# Antibody substitutions against an ArsR family regulator

An arginine near the N-terminus, set in a loop with other arginines on either side, is the most distinctive residue of this site. The target is an ArsR family transcriptional regulator from Haloferacales, and the site also includes a stretch of helix and loop where acidic and basic residues mix.

Target sequence: MRLRRPTDFLILDVLSDGERNTGANIADLIERDRGYVNTQLPTIEDQGFVKKIGPHQNSGLYQITPLGIAAVQKQSLYSESEDEFETAIRELADQIEITRPSVTIHK

Starting antibody Fv: VH: QITLKESGPTLVKPTQTLTLTCTVSGFSLTDYSVHWIRQPPGKALEWLGVISYSGRKRYNAAFMSRLTITKDNSKNQVVLTMNNMDPVDTATYYCARTIAEGIALGYWGQGTLVTVSS VL: DIQMTQSPSSLSASVGDRVTITCKASQDVLGELAWYQQKPGKAPKLLIYDADDRATGVPDRFSGSGYGTDFTFTISSLQPEDIATYFCQQSKQFPWTFGQGTKLEIK

Modelled complex:
């Protein structure tokens, strides 16, 4: 498990509202090069912290997973002990549910 | 292959304006920022400023009143303009880009020595 | 501005020696610290990024460690071609700042 500090946590933090977003928007929000963010997103996805949102294979949209949210919550532990970090985020992720937004029409 | 190359005058008189052009190849200026760094002879590197992939600019406050960075994405060119040159501005000037894997300058131009003297 | 202070300013060592250079930041730079090698008349060459990651093509005798304000660069077994000046650099905030350099010579 390898997360770059601080940038990978900045990427995850921006996605922590559960909204889908593109690499370009993420790059603007964290003030990093679009090329760098686009390189990092697949790496973060391969580790299970985000997922690519389809149906189009090259949609460019990403969404955080429960493991990604847990990683943001426990990021201070990452520097101290990777083993404790991995255990903590797996346990916390089991308690996280990401739900879709609902629409309410008031009459 | 990613390359950057500085071009411009090597000798400038005091009070004149320096204009340097960084020509890039192997990547898009819409994906990566380009940084300008200088090194006075025998001294530490000094970061001058950056123009971002999106066109935003940041300058080192020590040079901010005299420094302008612009770019033309279609021409693969980034331009540094520095007004009111002084002999203390004698340095090798570099343009550079970060690597894709992190926030570190892995691609440098060869540098151009600019001498400021009467 | 974040000041980067290297120690020592110069050092002389024998081929095969372990060489250690330290870099201290005046403020927390997290893991956003790079090490460069510069030979006379040449542009800097990136060796280490994110405090402890080797750049592509850099021999494994070069390593870095640290987080926050205190960083260490190590050459595990000095080679004749390692004669150069070495710089640390923080990228946590603008202006990006460099250490004053450590000149390394072979005895």
């Amino acid at each position: 498990m390898r997360l770059r500090r601080p940038t990978d946590f900045l990427i995850l933090d921006v996605l922590s509202d559960g909204e889908r977003n593109t690499g370009a928007n993420i790059a603007d929000l964290i003030e990093r090069d679009r090329g760098y963010v686009n390189t990092q997103l697949p790496t973060i996805e391969d580790q299970g912290f985000v997922k690519k949102i389809g149906p189009h294979q090259n949609s460019g949209l990403y969404q955080i997973t429960p493991l990604g949210i847990a990683a943001v919550q426990k990021q201070s532990l990452y520097s101290e002990s990777e083993d404790e970090f991995e255990t903590a985020i797996r346990e916390l992720a089991d308690q996280i549910e990401i739900t879709r937004p609902s629409v309410t029409i008031h009459k | 292959q990613i390359t950057l190359k500085e071009s411009g005058p090597t000798l400038v008189k005091p009070t004149q304006t320096l204009t340097l052009t960084c020509t890039v190849s192997g990547f898009s200026l819409t994906d990566y920022s380009v940084h300008w760094i200088r090194q006075p002879p025998g001294k530490a590197l000094e970061w001058l400023g950056v123009i971002s992939y999106s066109g935003r600019k940041r300058y080192n406050a020590a040079f901010m009143s005299r420094l302008t960075i612009t770019k033309d994405n279609s021409k693969n060119q980034v331009v540094l303009t520095m007004n009111n040159m002084d002999p203390v501005d004698t340095a090798t000037y570099y343009c550079a880009r970060t690597i894709a894997e992190g926030i570190a300058l892995g691609y440098w131009g060869q540098g151009t020595l600019v001498t400021v003297s009467s | 501005d974040i000041q980067m202070t290297q120690s020592p300013s110069s050092l002389s060592a024998s081929v095969g020696d372990r060489v250690t250079i330290t870099c201290k930041a005046s403020q927390d730079v997290l893991g956003e610290l790079a090490w460069y090698q510069q030979k006379p008349g040449k542009a800097p060459k990136l060796l280490i990024y994110d405090a402890d990651d080797r750049a592509t093509g850099v021999p494994d005798r070069f390593s870095g460690s640290g987080y926050g304000t205190d960083f260490t660069f190590t050459i595990s077994s000095l080679q004749p071609e390692d004669i150069a000046t070495y710089f640390c650099q923080q990228s946590k905030q603008f202006p990006w700042t460099f250490g004053q350099g450590t000149k390394l010579e072979i005895k």

Antibody residues are labelled VH or VL, and numbering is sequential along each chain. All structures and binding effects described here are computed, not measured. Each step is compared with the parent sequence, meaning the best design so far.

Step 1. VL Gly31Glu, in CDR-L1, gives a large predicted gain. Glycine only grazes target Arg5. Glutamate forms salt bridges with target Arg2 and Arg5, lies against Arg4 and Arg5, and hydrogen-bonds to the Arg5 backbone. Its reach and negative charge appear to suit this basic loop, and it enters the parent sequence.

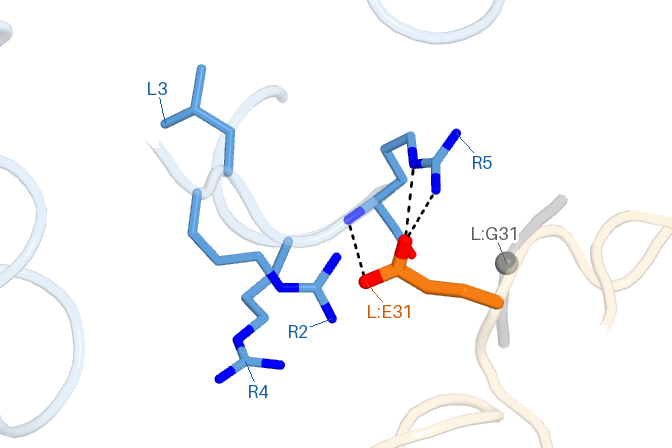
VL Gly31Glu beside target Arg2, Leu3, Arg4 and Arg5, with the old residue in gray, the new in orange and the target in blue. In every panel, a dashed line is a polar contact in that particular model; some don't hold up in repeat predictions, and the text doesn't count them.

Step 2. VH Tyr53Asn/VL Asp52Trp, in CDR-H2 and CDR-L2, leaves predicted binding about the same. Tyrosine rests against target Ala27, Asp33 and Arg34 and hydrogen-bonds to Asp28, while asparagine only skims that surface. Tryptophan gives up the aspartate's salt bridge to target Arg2 and finds no lasting partner. The contacts do not explain why these losses cost so little. The parent sequence stays.

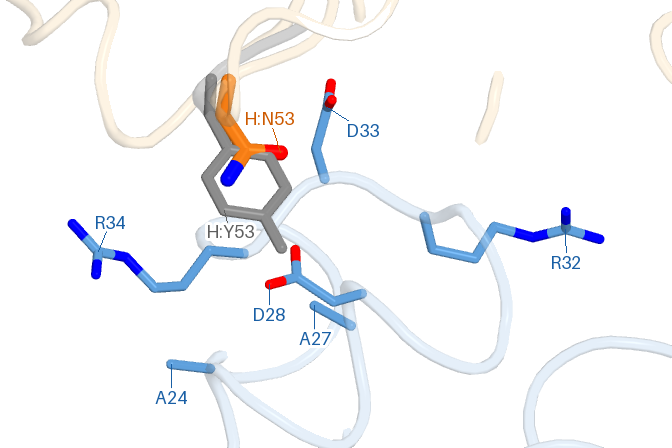
VH Tyr53Asn with target Ala27, Asp28, Asp33 and Arg34.

Step 3. VH Tyr53Phe is predicted to bind better. The hydroxyl's hydrogen bonds to target Asp28 disappear, but the ring sits against target Ala27, Asp28, Asp33 and Arg34. Meanwhile VH Ser54 hydrogen-bonds to target Asp28, and VH Arg56 engages that residue's backbone and forms a salt bridge with target Glu31. Neighbors seem to take over the polar work while the ring keeps its place. Phenylalanine is carried forward.

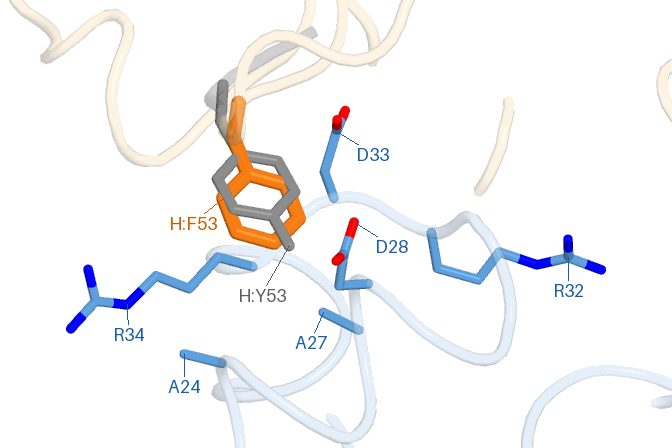
VH Tyr53Phe with target Ala27, Asp28, Asp33 and Arg34.

Step 4. With VH Thr30Asp/VL Asp53Ala, in CDR-H1 and CDR-L2, the modelled interaction hardly changes. Either residue at VH 30 only brushes target Arg34. Alanine loses the salt bridges to target Arg2 and Arg4, though VL Asp50 gains packing against the latter and may compensate. Neither substitution is kept.

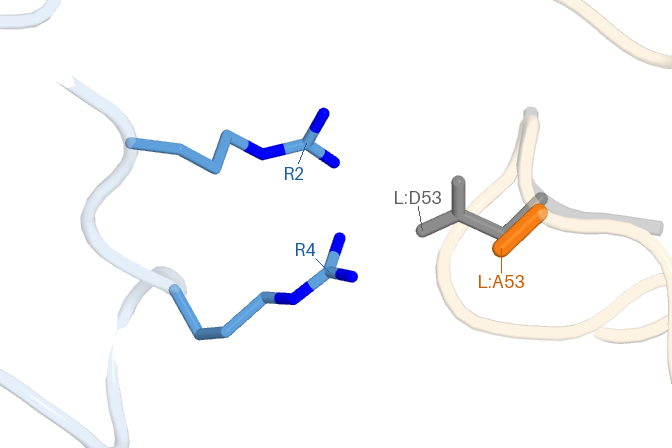
VL Asp53Ala near target Arg2 and Arg4.

Step 5. VL Glu31Tyr is strongly disfavored by the calculation. Tyrosine still lies against target Arg5 and hydrogen-bonds to it, but the salt bridge, the backbone hydrogen bond and the packing against target Arg4 are gone. Together with step 1, this suggests that filling the space is not enough without the carboxylate. Glutamate stays.

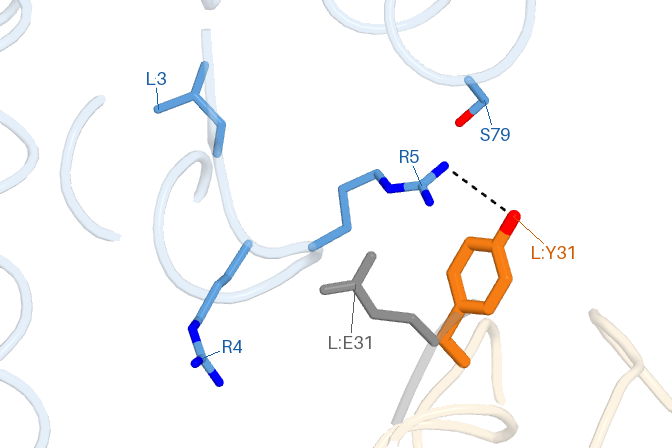
VL Glu31Tyr with target Leu3, Arg4, Arg5 and Ser79.

Step 6. VL Phe94Leu, in CDR-L3, is predicted to be roughly neutral and is not adopted. Neither side chain holds a steady contact with the target, which probably explains the tolerance. Framework residue VL Tyr67 loses its packing against target Ser79 at no evident cost.

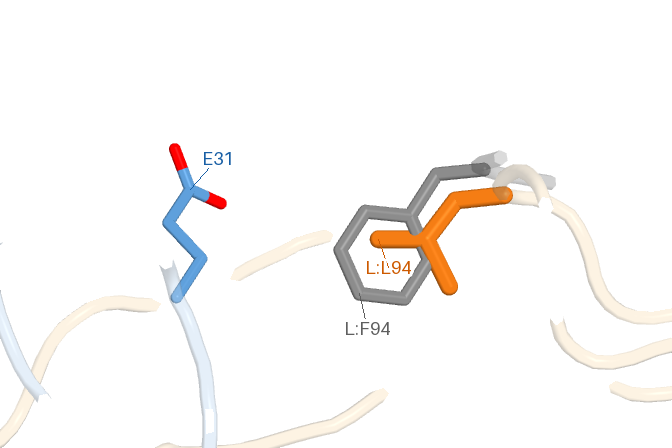
VL Phe94Leu and target Glu31.

Step 7. VL Asp50Gly, in CDR-L2, makes the modelled interaction much weaker. Aspartate forms a salt bridge with target Arg4, the central arginine of the N-terminal loop, which glycine scarcely reaches. This pairing seems to matter more than the one made by VL Asp53, though glycine may also loosen the CDR. Aspartate is retained.

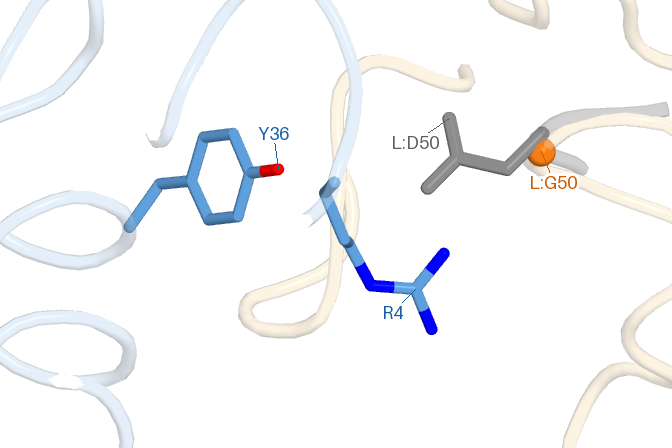
VL Asp50Gly near target Arg4 and Tyr36.

Step 8. VH Phe53Arg brings a large predicted loss and is set aside. The parent's ring covers target Ala27, Asp28, Asp33 and Arg34, but the variant cannot be placed reliably on the target, so its contacts are unknown. A flexible, charged chain is plausibly a poor replacement for a flat ring, especially beside target Arg34.

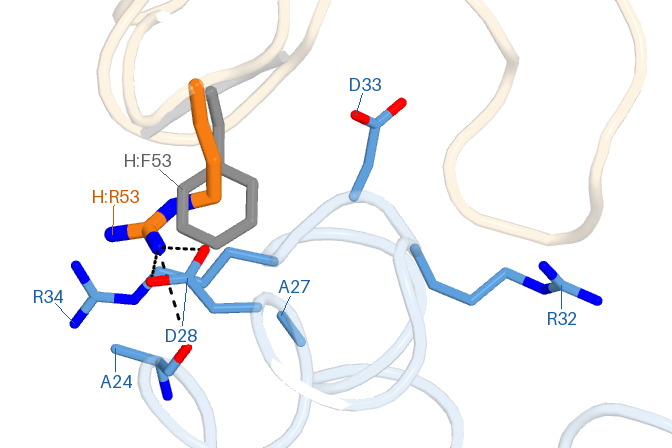
VH Phe53Arg with target Ala27, Asp28, Asp33 and Arg34.

Step 9. VH Tyr32Ala, in CDR-H1, is predicted to bind worse. Tyrosine presses against target Asp33 and Gly35, whereas alanine only grazes Asp33. Next door, VH Asp31 loses its main-chain hydrogen bonds to target Arg34 and Gly35, so the ring may help position the CDR backbone. A new hydrogen bond from VL Glu32 to target Thr7 apparently falls short of compensating, and tyrosine stays.

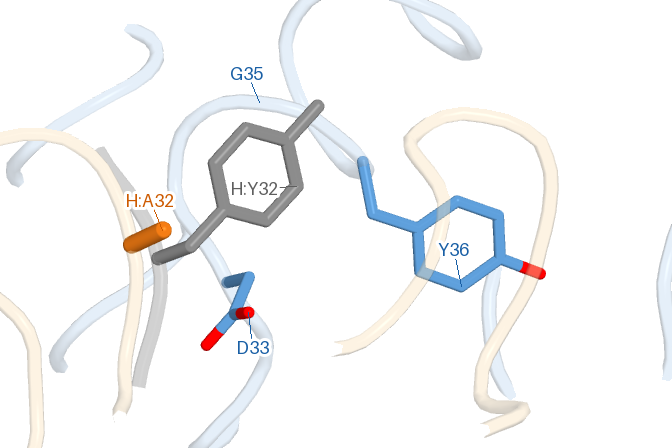
VH Tyr32Ala beside target Asp33, Gly35 and Tyr36.

Step 10. VH Ile103Pro/VL Asp53Ser, in CDR-H3 and CDR-L2, makes little predicted difference. Proline keeps the isoleucine's contact with target Tyr36 but not with Arg32. Serine trades the salt bridges to target Arg2 and Arg4 for a hydrogen bond to Arg4. That arginine also gains a salt bridge from VL Glu31 and packing from VL Asp50, which may offset the losses. The parent sequence is unchanged.

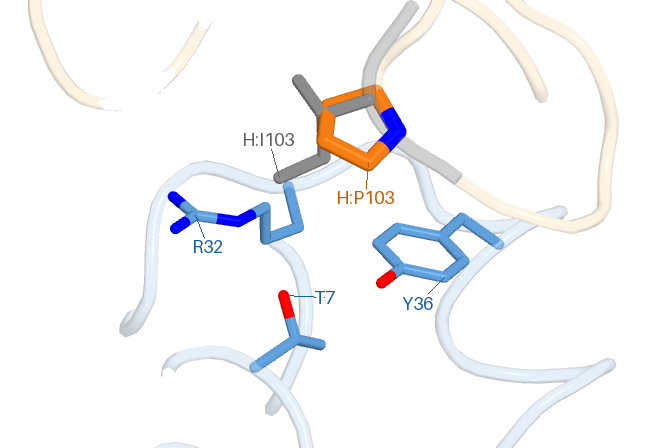
VH Ile103Pro with target Thr7, Arg32 and Tyr36.

Step 11. VH Arg56Gly/Gly102Pro, in CDR-H2 and CDR-H3, is predicted to destabilize the complex greatly. In the parent sequence, the arginine forms salt bridges with target Asp28 and Glu31 and hydrogen-bonds to the Asp28 backbone, while the glycine lightly touches target Tyr36. No trustworthy arrangement emerges for the variant. Lost charge pairing, a backbone constrained by proline, or both could be responsible, and neither substitution is kept.

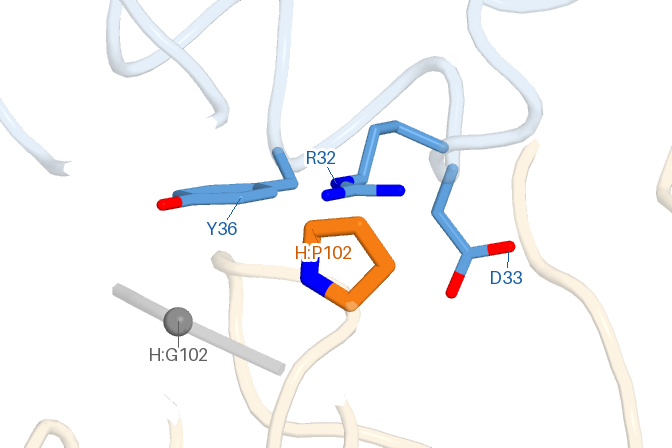
VH Gly102Pro, with the variant overlaid on the earlier design's pose, near target Arg32, Asp33 and Tyr36.

Step 12. The calculation is largely indifferent to VH Thr30Glu. Like threonine, and like aspartate in step 4, glutamate makes only glancing contact with target Arg34. The added charge seems too peripheral to form a salt bridge, and threonine remains.

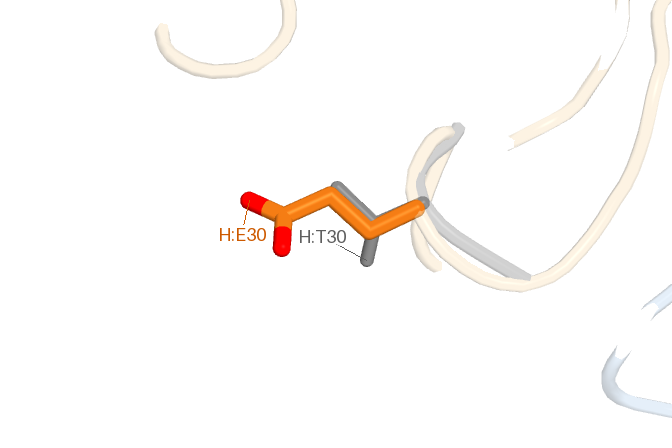
VH Thr30Glu, with no target residue close enough to be drawn.

Step 13. The modelled interaction gets weaker with VL Glu32Gln, in CDR-L1. Both side chains rest against target Pro6, but the salt bridge to target Arg32 becomes a hydrogen bond. Because the two are nearly the same size, the lost charge is the likely cause. Glutamate is kept.

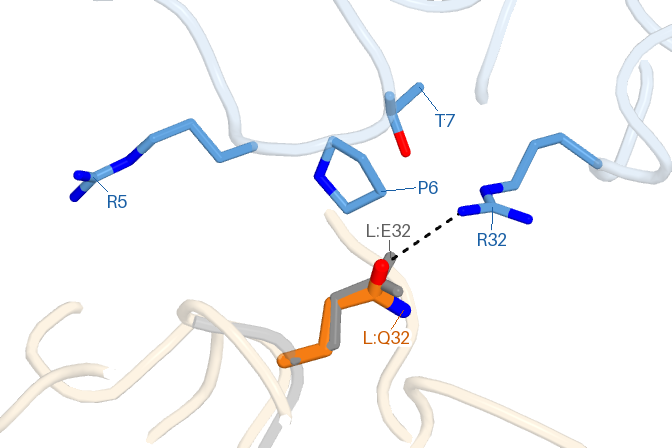
VL Glu32Gln with target Arg5, Pro6, Thr7 and Arg32.

Step 14. VL Asp50Trp is predicted to bind far worse. Tryptophan lies against target Arg4 and Tyr36 but cannot replace the salt bridge to Arg4. VH Asp31 also loses its main-chain bonds to target Arg34 and Gly35, and VH Ile103 comes away from target Arg32, hinting that the bulk shifts the interface. Since glycine also fares badly here, the missing acid is the simplest shared explanation. Aspartate stays.

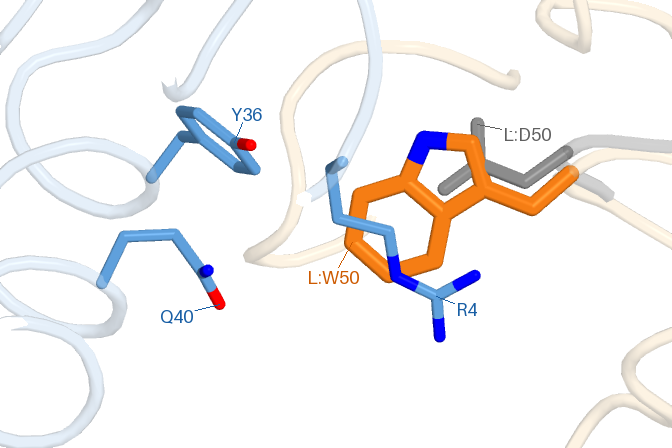
VL Asp50Trp near target Arg4, Tyr36 and Gln40.

Step 15. VH Ser33Gly/VL Leu30Met, in CDR-H1 and CDR-L1, is favored by the calculation. Glycine keeps the backbone hydrogen bond to target Asp33 and gives up the one from the serine hydroxyl. Methionine lies against target Arg5 and Pro6, as leucine does. These contacts do not account for the gain, and neither substitution is tested alone. Both enter the parent sequence.

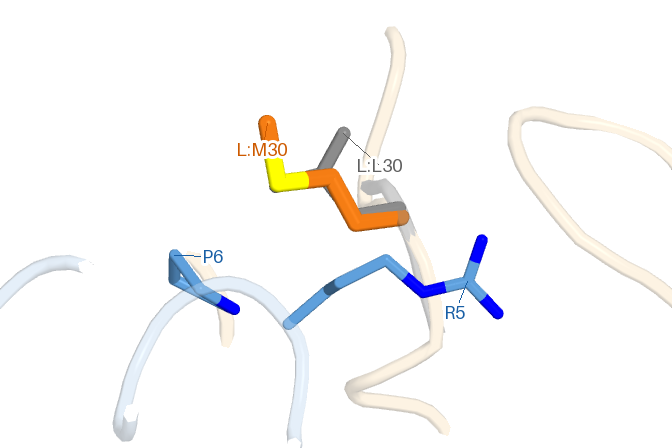
VL Leu30Met beside target Arg5 and Pro6.

Step 16. Predicted binding holds about level with VL Phe94Met. Phenylalanine now just reaches target Glu31, and methionine makes no persistent contact. As in step 6, the position appears marginal to the interface, and the substitution is not carried forward.

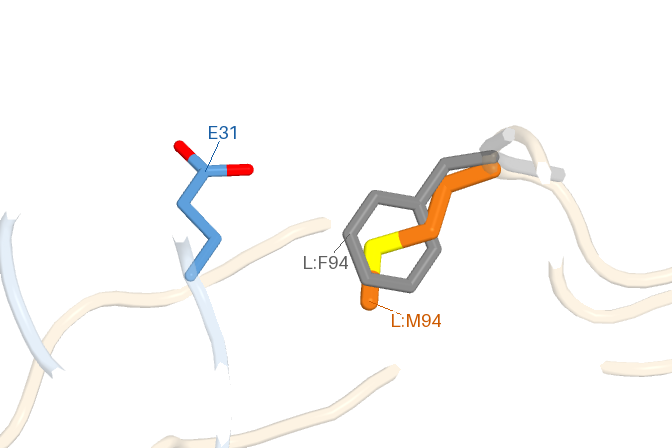
VL Phe94Met and target Glu31.

Step 17. VL Asp52Glu yields no clear predicted gain or loss. The longer side chain keeps the charge, but the salt bridge to target Arg2 fades to a light touch. In line with step 2, that bridge looks dispensable, perhaps because other VL acids also reach this arginine. The parent sequence stands.

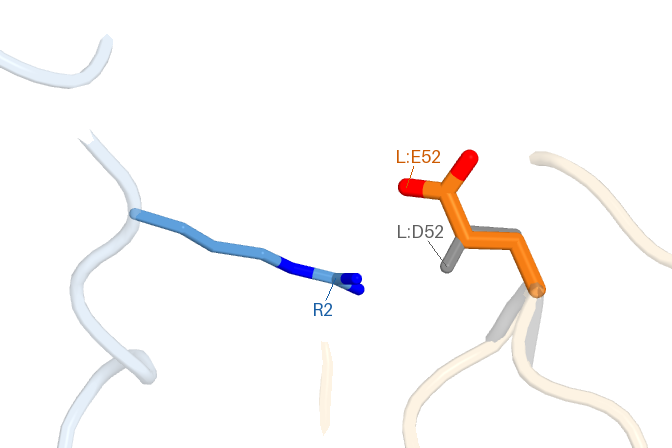
VL Asp52Glu near target Arg2.

Step 18. VH Arg56Tyr/VL Asp50Met is predicted to destabilize the complex. Tyrosine only brushes target Glu31, where arginine forms salt bridges with target Asp28 and Glu31 and bonds to the Asp28 backbone. Methionine lies along target Arg4 without the aspartate's salt bridge. Each substitution removes charge pairing, so the loss cannot be assigned to either one, and neither is kept.

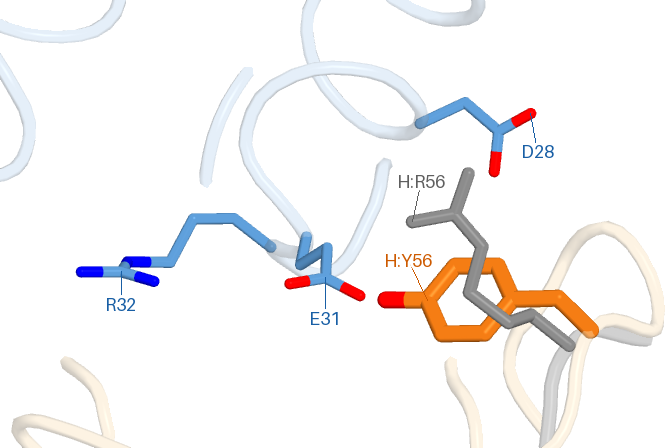
VH Arg56Tyr with target Asp28, Glu31 and Arg32.

The best design overall is the parent sequence from step 15. It carries VH Ser33Gly/Tyr53Phe and VL Leu30Met/Gly31Glu, has a confidently modelled interface, and is predicted to bind far better than the start.

Final sequence: VH: QITLKESGPTLVKPTQTLTLTCTVSGFSLTDYGVHWIRQPPGKALEWLGVISFSGRKRYNAAFMSRLTITKDNSKNQVVLTMNNMDPVDTATYYCARTIAEGIALGYWGQGTLVTVSS VL: DIQMTQSPSSLSASVGDRVTITCKASQDVMEELAWYQQKPGKAPKLLIYDADDRATGVPDRFSGSGYGTDFTFTISSLQPEDIATYFCQQSKQFPWTFGQGTKLEIK

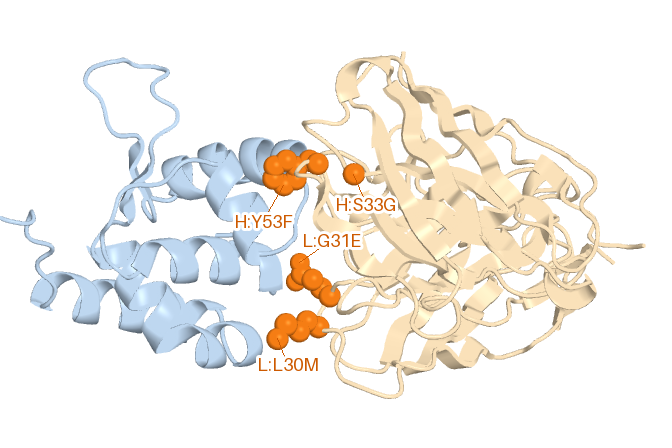
The whole final complex, with the target in pale blue, the antibody in pale orange and the side chains that differ from the start as orange spheres.

Against this target, the predictions favor an acidic VL surface facing the arginines. The best-supported positions are VL Glu31 at target Arg5 and its neighbors, VL Asp50 at target Arg4, and VL Glu32 at target Arg32. VL Asp52 and Asp53 also form salt bridges but appear replaceable, so a contact in a model need not be an important one. VH 30 and VL 94 tolerate the substitutions tried.

On VH, the predictions favor aromatic rings around target Asp33: phenylalanine at VH 53 and tyrosine at VH 32, with the VH Asp31 backbone bonded to target Arg34 and Gly35. VH Arg56 appears to suit target Asp28 and Glu31, although it is only ever replaced alongside another residue. VH Gly33 and VL Met30 are favored as a pair. The changes to avoid, by these predictions, are uncharged residues at VL 31, 32 or 50, arginine at VH 53, trimming VH Tyr32 to alanine, and combining glycine at VH 56 with proline at VH 102.